The target is a DUF4198 domain-containing protein from Pseudomonadota.

Target sequence: MKKIFTTAVLAASVALSGNVLAHGAKAKHGGIVQSAGDLAFELVTKDGSTTIYVDDHGKDRPTAGASGTLTVLKGAQKTSLPLEAGGNNTLVVTGDAKLAPGNKAVAAVTFADKKAVSVRFSIK

Starting design, an 80-residue minibinder: SQDPSNMTPAEKRREARRKRMMLRMLAMMIRMLRRMIRRAERMGPGARRERMLSMLAKMLWETLNAYQIVSIELEEILAN

Co-folded model of the target and the binder:
């Protein structure tokens, strides 16, 4: 009984997490969406430029006065680049992040109201 | 470089233990920083309050960033 209960709990947890999040992501800009601190962050890479769009419960969250760092992890290598407000609800990476499939990225952001969040992306 | 694919099982266990301890410390720092921010928010308006909140916000996002990075590194050790 204990072994069956443990196995069932583990399997249910994996199924709920994987199926809903992996397919249900509602990207507005064709990027990778992840949630942190009651906000949604959509990471988009195009032509060497990386932009993060910030959404607050379906509404664009203004990023004036926000800043932070994007840290890219390529195996054991880590590279950090500045994130700066890019107008409207965007944060823009200064420089080329050179994101590739299999990389992980962590955005650490502080907003003008001093809210601090960190969000993780797995690059497809 | 801390490439998990080049570590012995004993090295992986030691490094995983170290990273778990770091995560516990970072989690405590996050909780402490959030309490300090709440206290600073109750200070009277003025330049001292704004300097304190700005410093604490910077420390908090640095600590949150470190937490995520160490968490990813631990996951990579455990996956290999």
């Amino acid at each position: 009984m204990k072994k069956i209960f443990t196995t069932a709990v583990l399997a249910a947890s994996v199924a709920l997490s994987g199926n809903v999040l992996a397919h249900g992501a509602k990207a507005k800009h064709g990027g990778i969406v992840q949630s942190a601190g009651d906000l949604a962050f959509e990471l988009v890479t195009k032509d060497g430029s990386t932009t993060i769009y910030v959404d607050d419960h379906g509404k664009d969250r203004p990023t004036a006065g926000a800043s932070g760092t994007l840290t890219v992890l390529k195996g054991a290598q880590k590279t950090s680049l500045p994130l700066e407000a890019g107008g409207n609800n965007t944060l823009v990476v200064t420089g080329d992040a050179k994101l590739a499939p299999g990389n992980k990225a962590v955005a650490a952001v502080t907003f003008a109201d001093k809210k601090a969040v960190s969000v993780r992306f797995s690059i497809k | 470089s801390q490439d998990p694919s080049n570590m012995t099982p004993a090295e992986k266990r030691r490094e995983a233990r170290r990273k778990r301890m770091m995560l516990r410390m970072l989690a405590m720092m996050i909780r402490m920083l959030r309490r300090m921010i709440r206290r600073a928010e109750r200070m009277g308006p003025g330049a001292r309050r704004e300097r304190m909140l700005s410093m604490l916000a910077k420390m908090l996002w640095e600590t949150l960033n470190a937490y995520q990075i160490v968490s990813i590194e631990l996951e990579e050790i455990l996956a290999n």

All structures and binding effects described here are predicted by computation, not measured.

Round 1 makes the substitution I72W in the binder's second helix, and computed binding goes down sharply. I72 rests against L73, K104 and R120 on the target's strands, whereas the tryptophan variant cannot be placed on the target with confidence. The large, rigid indole probably does not fit a space that suits isoleucine. The starting design is kept.

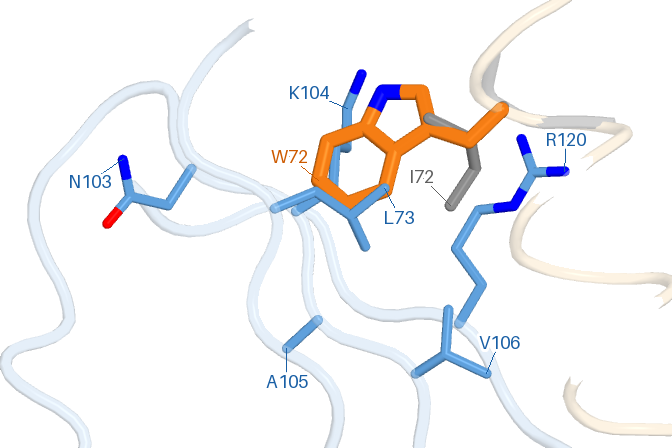
I72W laid onto the earlier design's pose, with the old side chain in gray, the new one in orange and target residues, including L73, K104 and R120, in blue. Throughout, dashed lines are the polar contacts of just the one model drawn; the text counts only contacts that most of the models share.

Round 2 tries Q68N, one turn back along the same helix, and the variant scores far above the starting design. The glutamine touches target V106 and forms hydrogen bonds with R120 and the backbone of S118. Asparagine, shorter by a methylene group, lies against V106 and R120 and hydrogen bonds to S118, and the binder shifts its position. The shorter amide may let the helix settle more comfortably on the strands while keeping a polar partner. Q68N is carried forward.

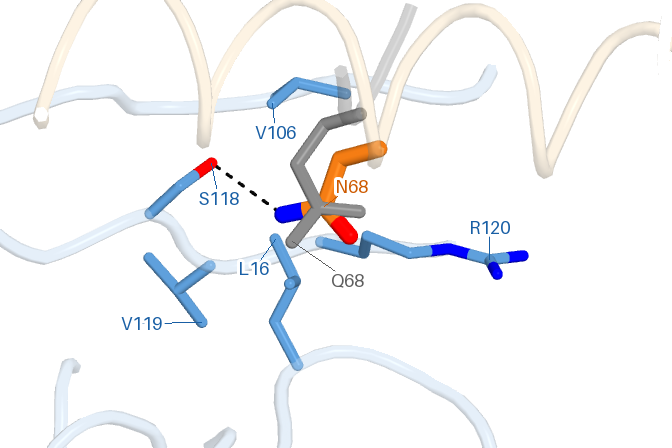
Q68N with target residues V106, S118, V119 and R120.

In round 3, N65Q brings a predicted gain. Binder N65 only makes contact with target A108. Glutamine keeps that contact and adds a hydrogen bond to target T71, while binder N68 picks up one to the backbone of target S118. Extra reach is the likely benefit, so neighboring turns of the helix appear to call for amides of different lengths. N65Q joins Q68N in the best design so far.

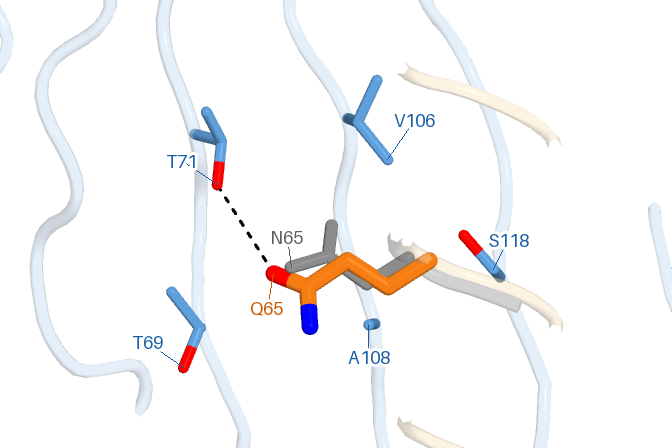
N65Q with target residues T69, T71, V106, A108 and S118.

Round 4 introduces L64M, which is predicted to diminish binding greatly. Leucine and methionine both lie against target A116 and V117, but the binder shifts, and its S54 gains a hydrogen bond to target K114. These contacts do not explain the loss, although the shift hints at an effect on how the whole helix sits. L64 stays.

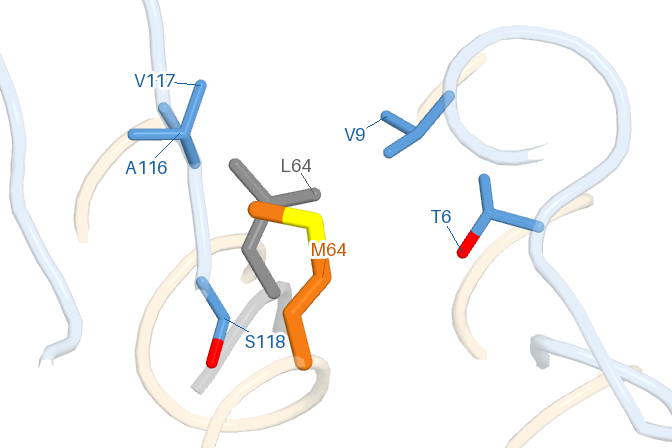
L64M beside target residues A116, V117 and S118.

With I69V in round 5, the design scores far below the best so far. Binder I69 touches target T71, K78 and V106, and the smaller valine no longer reaches K78. Other contacts disappear too: binder L53 leaves target K114, binder L64 leaves target A116, and binder N68 loses its hydrogen bond to the target's S118 backbone. The missing methyl group seems to help seat the helix well beyond its own position, and the substitution is dropped.

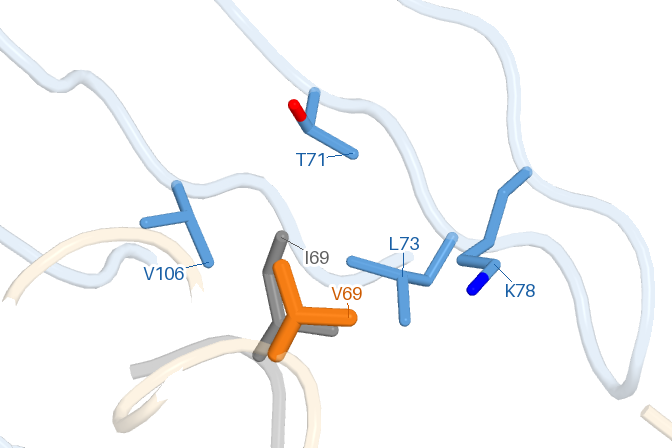
I69V among target residues T71, L73, K78 and V106.

Round 6 places D3P in a loop near the binder's N terminus, and computed binding is essentially unchanged. The aspartate only grazes target A76, and the proline has no consistent contact with the target. A residue this peripheral probably has little to contribute either way. The design keeps D3.

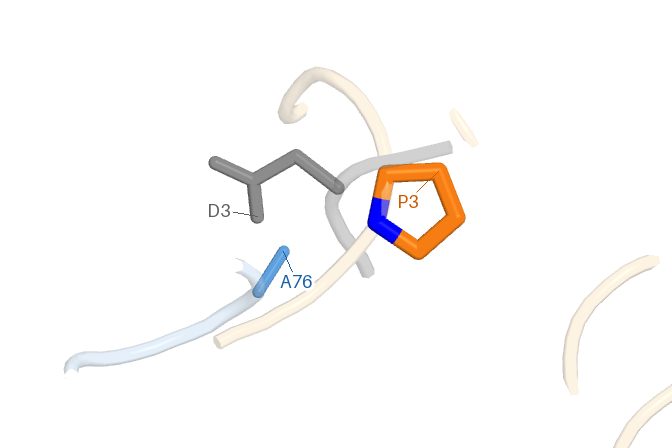
D3P near target residue A76.

Round 7 returns to the second helix with E75F, and the result is a large predicted loss. Binder E75 forms a salt bridge with target R120. With phenylalanine in its place, no reliable bound arrangement emerges. An aromatic ring can stack against arginine, but here it apparently cannot stand in for the negative charge. E75 is retained.

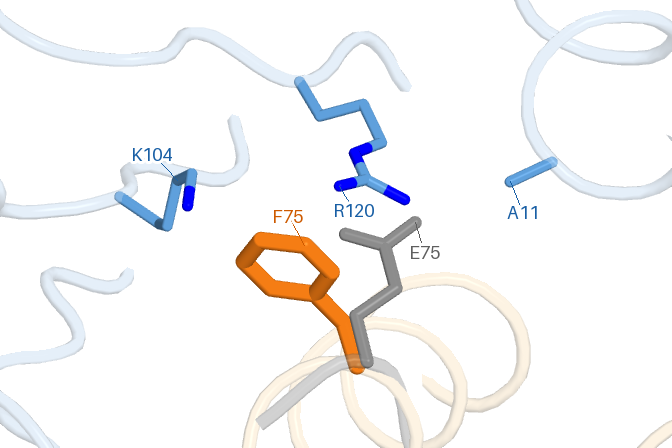
E75F laid onto the earlier design's pose, with target residues A11, K104 and R120.

In round 8, N68I sends computed binding steeply down. Binder N68 touches target V106 and R120 and hydrogen bonds to both the side chain and the backbone of S118. Isoleucine keeps only the V106 contact. The binder moves, bringing its W61 against target A116 and its Q65 into a hydrogen bond with target S118, but its E50, L53 and A57 all part from target K114. A branched, nonpolar side chain seems unable to hold the helix where the small amide does, so N68 remains.

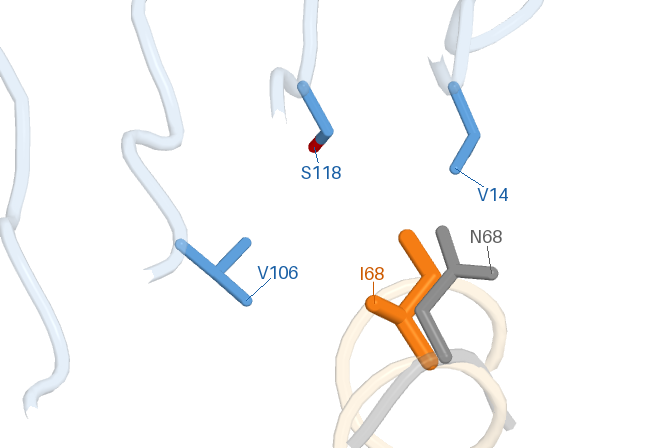
N68I with the old binder laid onto the new pose, beside target residues V14, V106 and S118.

Round 9 tests E75R, which scores far below the best design so far. The salt bridge to target R120 is gone, and the prediction settles on no dependable placement. The substitution puts a positive charge where the target already presents one, so repulsion is plausible. Since neutral phenylalanine also fares badly, however, loss of the carboxylate is the simplest explanation for both results. The glutamate stays.

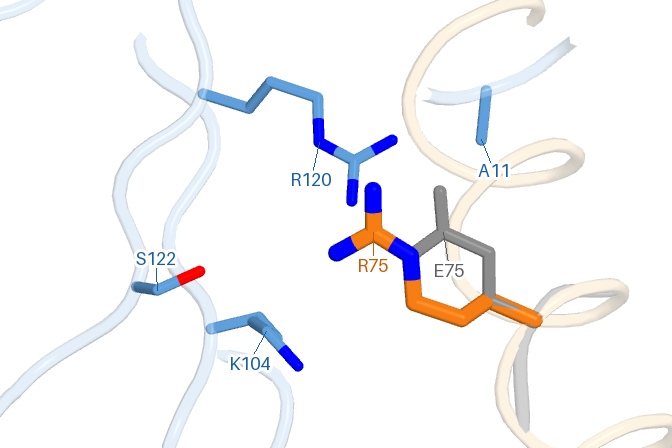
E75R laid onto the earlier design's pose, with target residues K104, R120 and S122.

The substitution in round 10, I69E, is predicted to diminish binding severely. Isoleucine sits against target T71, K78 and V106, while the glutamate variant has no trustworthy position on the target. Although K78 offers a positive charge nearby, covering V106 with a carboxylate would probably cost too much in lost hydration. Together with I69V, this suggests that the site needs both nonpolar character and enough bulk. I69 is kept.

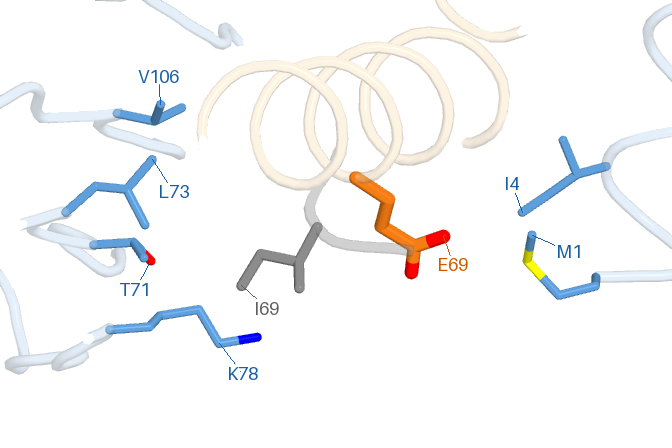
I69E with target residues T71, L73, K78 and V106.

Round 11 makes L60Y, and a heavy predicted loss follows. Binder L60 lies against the small side chain of target A116, and with tyrosine the complex can no longer be modelled confidently. A long, flat ring ending in a hydroxyl may be a poor match for this compact nonpolar contact. The substitution is set aside.

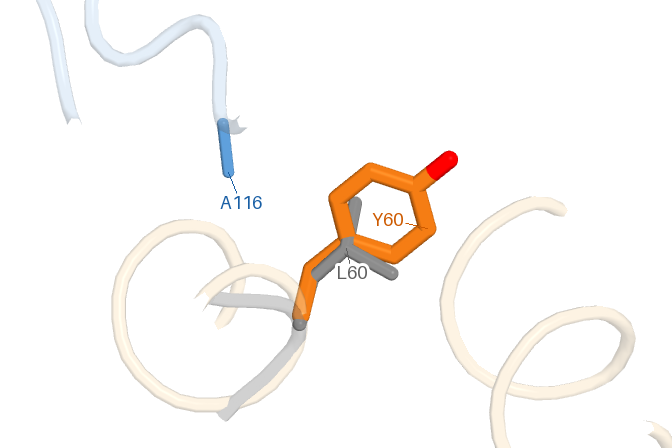
L60Y laid onto the earlier design's pose, next to target residue A116.

In round 12, E73Y scores below the best design so far. Binder E73 forms a salt bridge with target K78, whereas tyrosine merely brushes target L73, G75, A76 and K78. A salt bridge between binder E76 and target K104 also disappears. Glancing contacts from the ring apparently do not repay the lost charge pairing, and E73 stays.

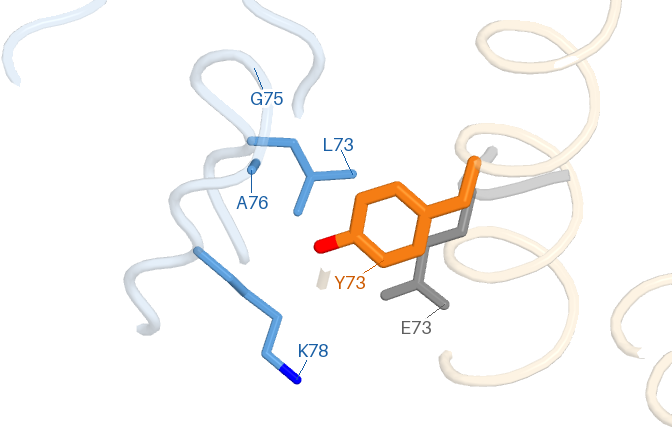
E73Y with target residues L73, G75, A76 and K78.

Round 13 tries L60H, and computed binding goes down by a wide margin. Histidine still meets target A116 as leucine does, but target K114 loses its salt bridge with binder E50 and its contact with binder L53. Histidine and tyrosine are both flat and partly polar, so their shared outcome suggests that an aliphatic side chain better supports this stretch of helix. L60 is retained.

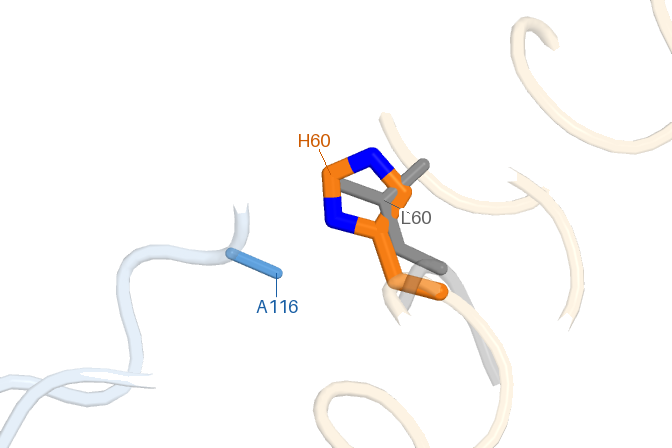
L60H next to target residue A116.

Round 14 introduces W61A, which is predicted to boost binding. The tryptophan spreads over target G68, T69, A108, V109 and T110 and hydrogen bonds to the backbone of A108, while alanine only skims the strands. Binder Q65, one turn away, now touches target V106 and hydrogen bonds to the backbones of target T69 and V106. In exchange, binder L64 loses target A116, binder N68 loses its bond to the target's S118 backbone, and binder I72 loses target L73.

Removing the indole plausibly gives Q65 room to engage the target's backbone. A residue with extensive contacts of its own can still be less favorable than a small one that makes way for a neighbor. W61A is carried forward with N65Q and Q68N.

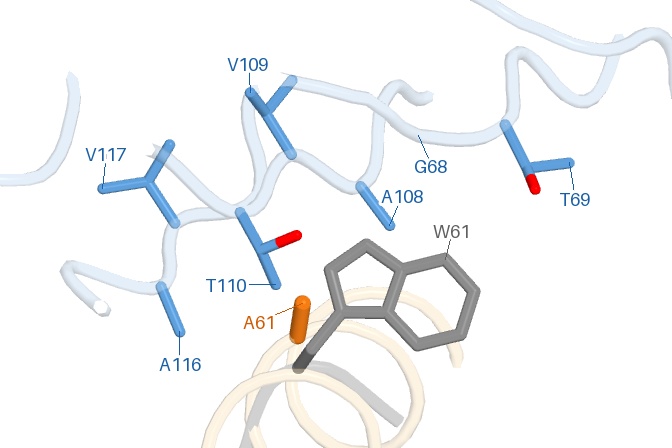
W61A with target residues including T69, A108, V109, T110 and A116.

In round 15, N68G gives a predicted loss. The asparagine touches target V106 and R120 and hydrogen bonds to S118. Glycine makes only faint contact with V106, although binder I72 regains target L73. The missing hydrogen bond and glycine's low helix propensity may both contribute. With glutamine and isoleucine also less favorable, the position seems to suit a short polar side chain, and N68 is kept.

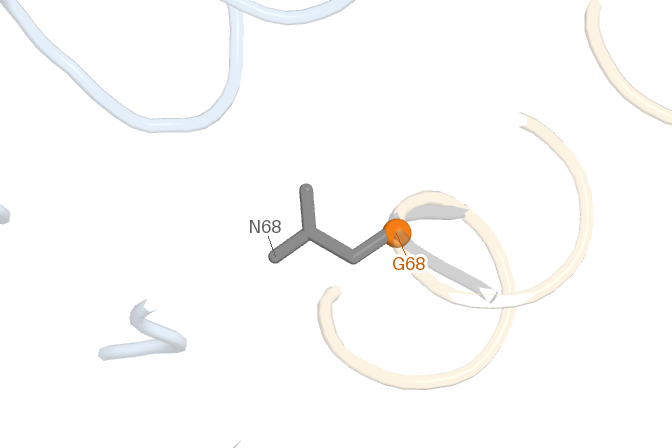
N68G with the old binder laid onto the new pose and no target residue close enough to be drawn.

Round 16 makes Q65I, and the variant scores far below the best design so far. Glutamine hydrogen bonds to target T71 and the backbones of T69 and V106, whereas isoleucine simply rests against T69 and A108. Binder L64 recovers target A116, but binder L53 loses target K114 and binder I69 loses target V106. As the comparison with asparagine also suggests, this site probably rewards a polar group on a side chain long enough to deliver it. Q65 remains.

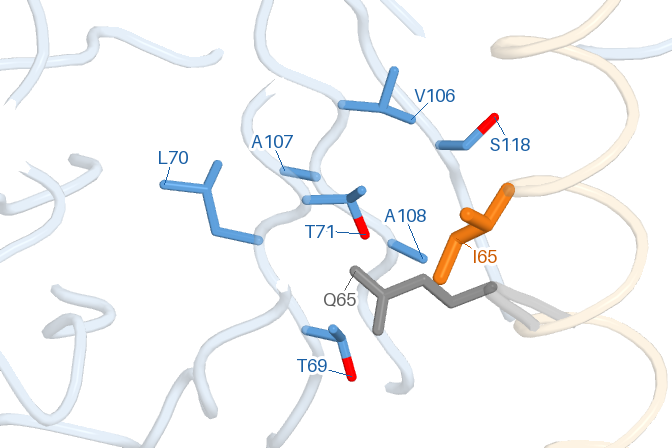
Q65I with target residues including T69, T71, V106 and A108.

With S54T in round 17, computed binding holds about level. Serine and threonine at this binder position each hydrogen bond to target K114. The hydroxyl is preserved, and the added methyl group appears neither to help nor to interfere. The design keeps S54.

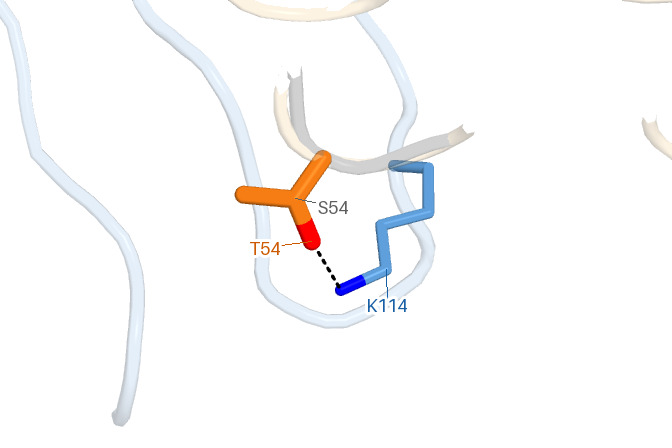
S54T with the old binder laid onto the new pose, beside target residue K114.

Round 18 tries L64M on the design that now contains A61, and it scores about the same as the best so far. Leucine touches target V117, and methionine reaches A116 as well. Binder Y67 gains a contact with target L16, while binder N68 loses one with target R120. The same substitution gives a large predicted loss in round 4, and the two backgrounds differ only by W61A, so removing the tryptophan may leave room to accommodate methionine. With no clear gain, L64 stays.

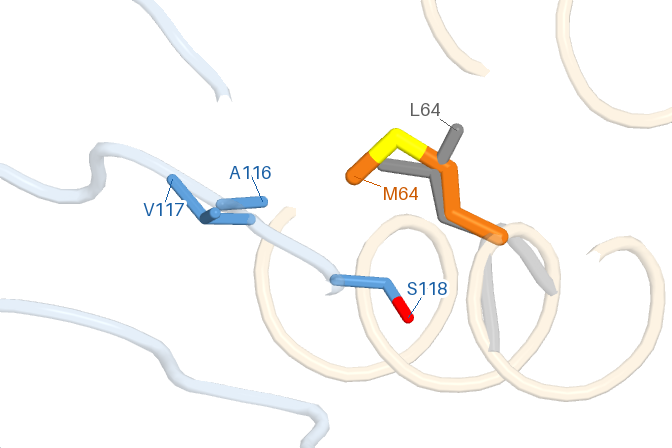
L64M with the old binder laid onto the new pose, beside target residues A116, V117 and S118.

The best design overall is the one from round 14. It carries W61A, N65Q and Q68N, scores far above the starting design and has a confidently predicted interface.

Final sequence: SQDPSNMTPAEKRREARRKRMMLRMLAMMIRMLRRMIRRAERMGPGARRERMLSMLAKMLAETLQAYNIVSIELEEILAN

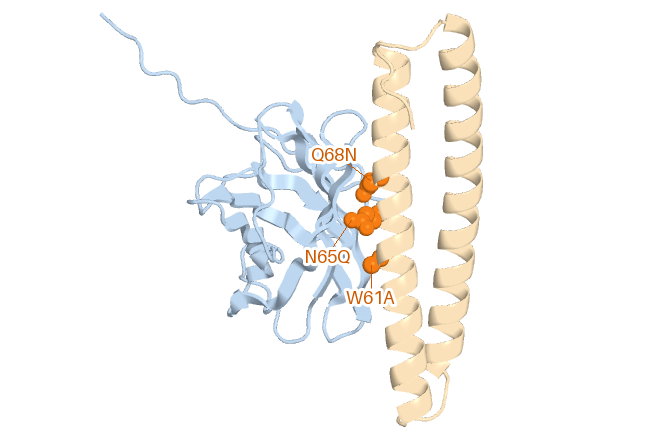
The whole final complex, with the target in pale blue, the binder in pale orange and the side chains that differ from the start as orange spheres.

Against this target, the predictions favor a helix lying on the strands with polar side chains of the proper length at its center. Binder position 65 prefers glutamine, which reaches target T71 and the backbones of T69 and V106. Binder position 68 prefers the shorter asparagine, which hydrogen bonds to target S118. Nearby, at binder position 61, alanine is favored over tryptophan.

Around this center, the predictions favor aliphatic binder residues: L60 against target A116, leucine or methionine at 64 against target V117, I69 against target T71, L73 and V106, and I72 against target K104 and R120. Binder glutamates 73 and 75 pair with target K78 and R120, respectively. Toward the other end of the helix, binder E50, L53, S54 and A57 gather around target K114. Threonine serves about as well as serine at 54, and the rest of that group is untested.

The changes to avoid, by these predictions, are aromatic rings at binder positions 60 and 72, loss of the negative charge at 73 or 75, a smaller or acidic residue at 69, isoleucine in place of either central amide, glycine at 68, and methionine at 64 while tryptophan occupies 61.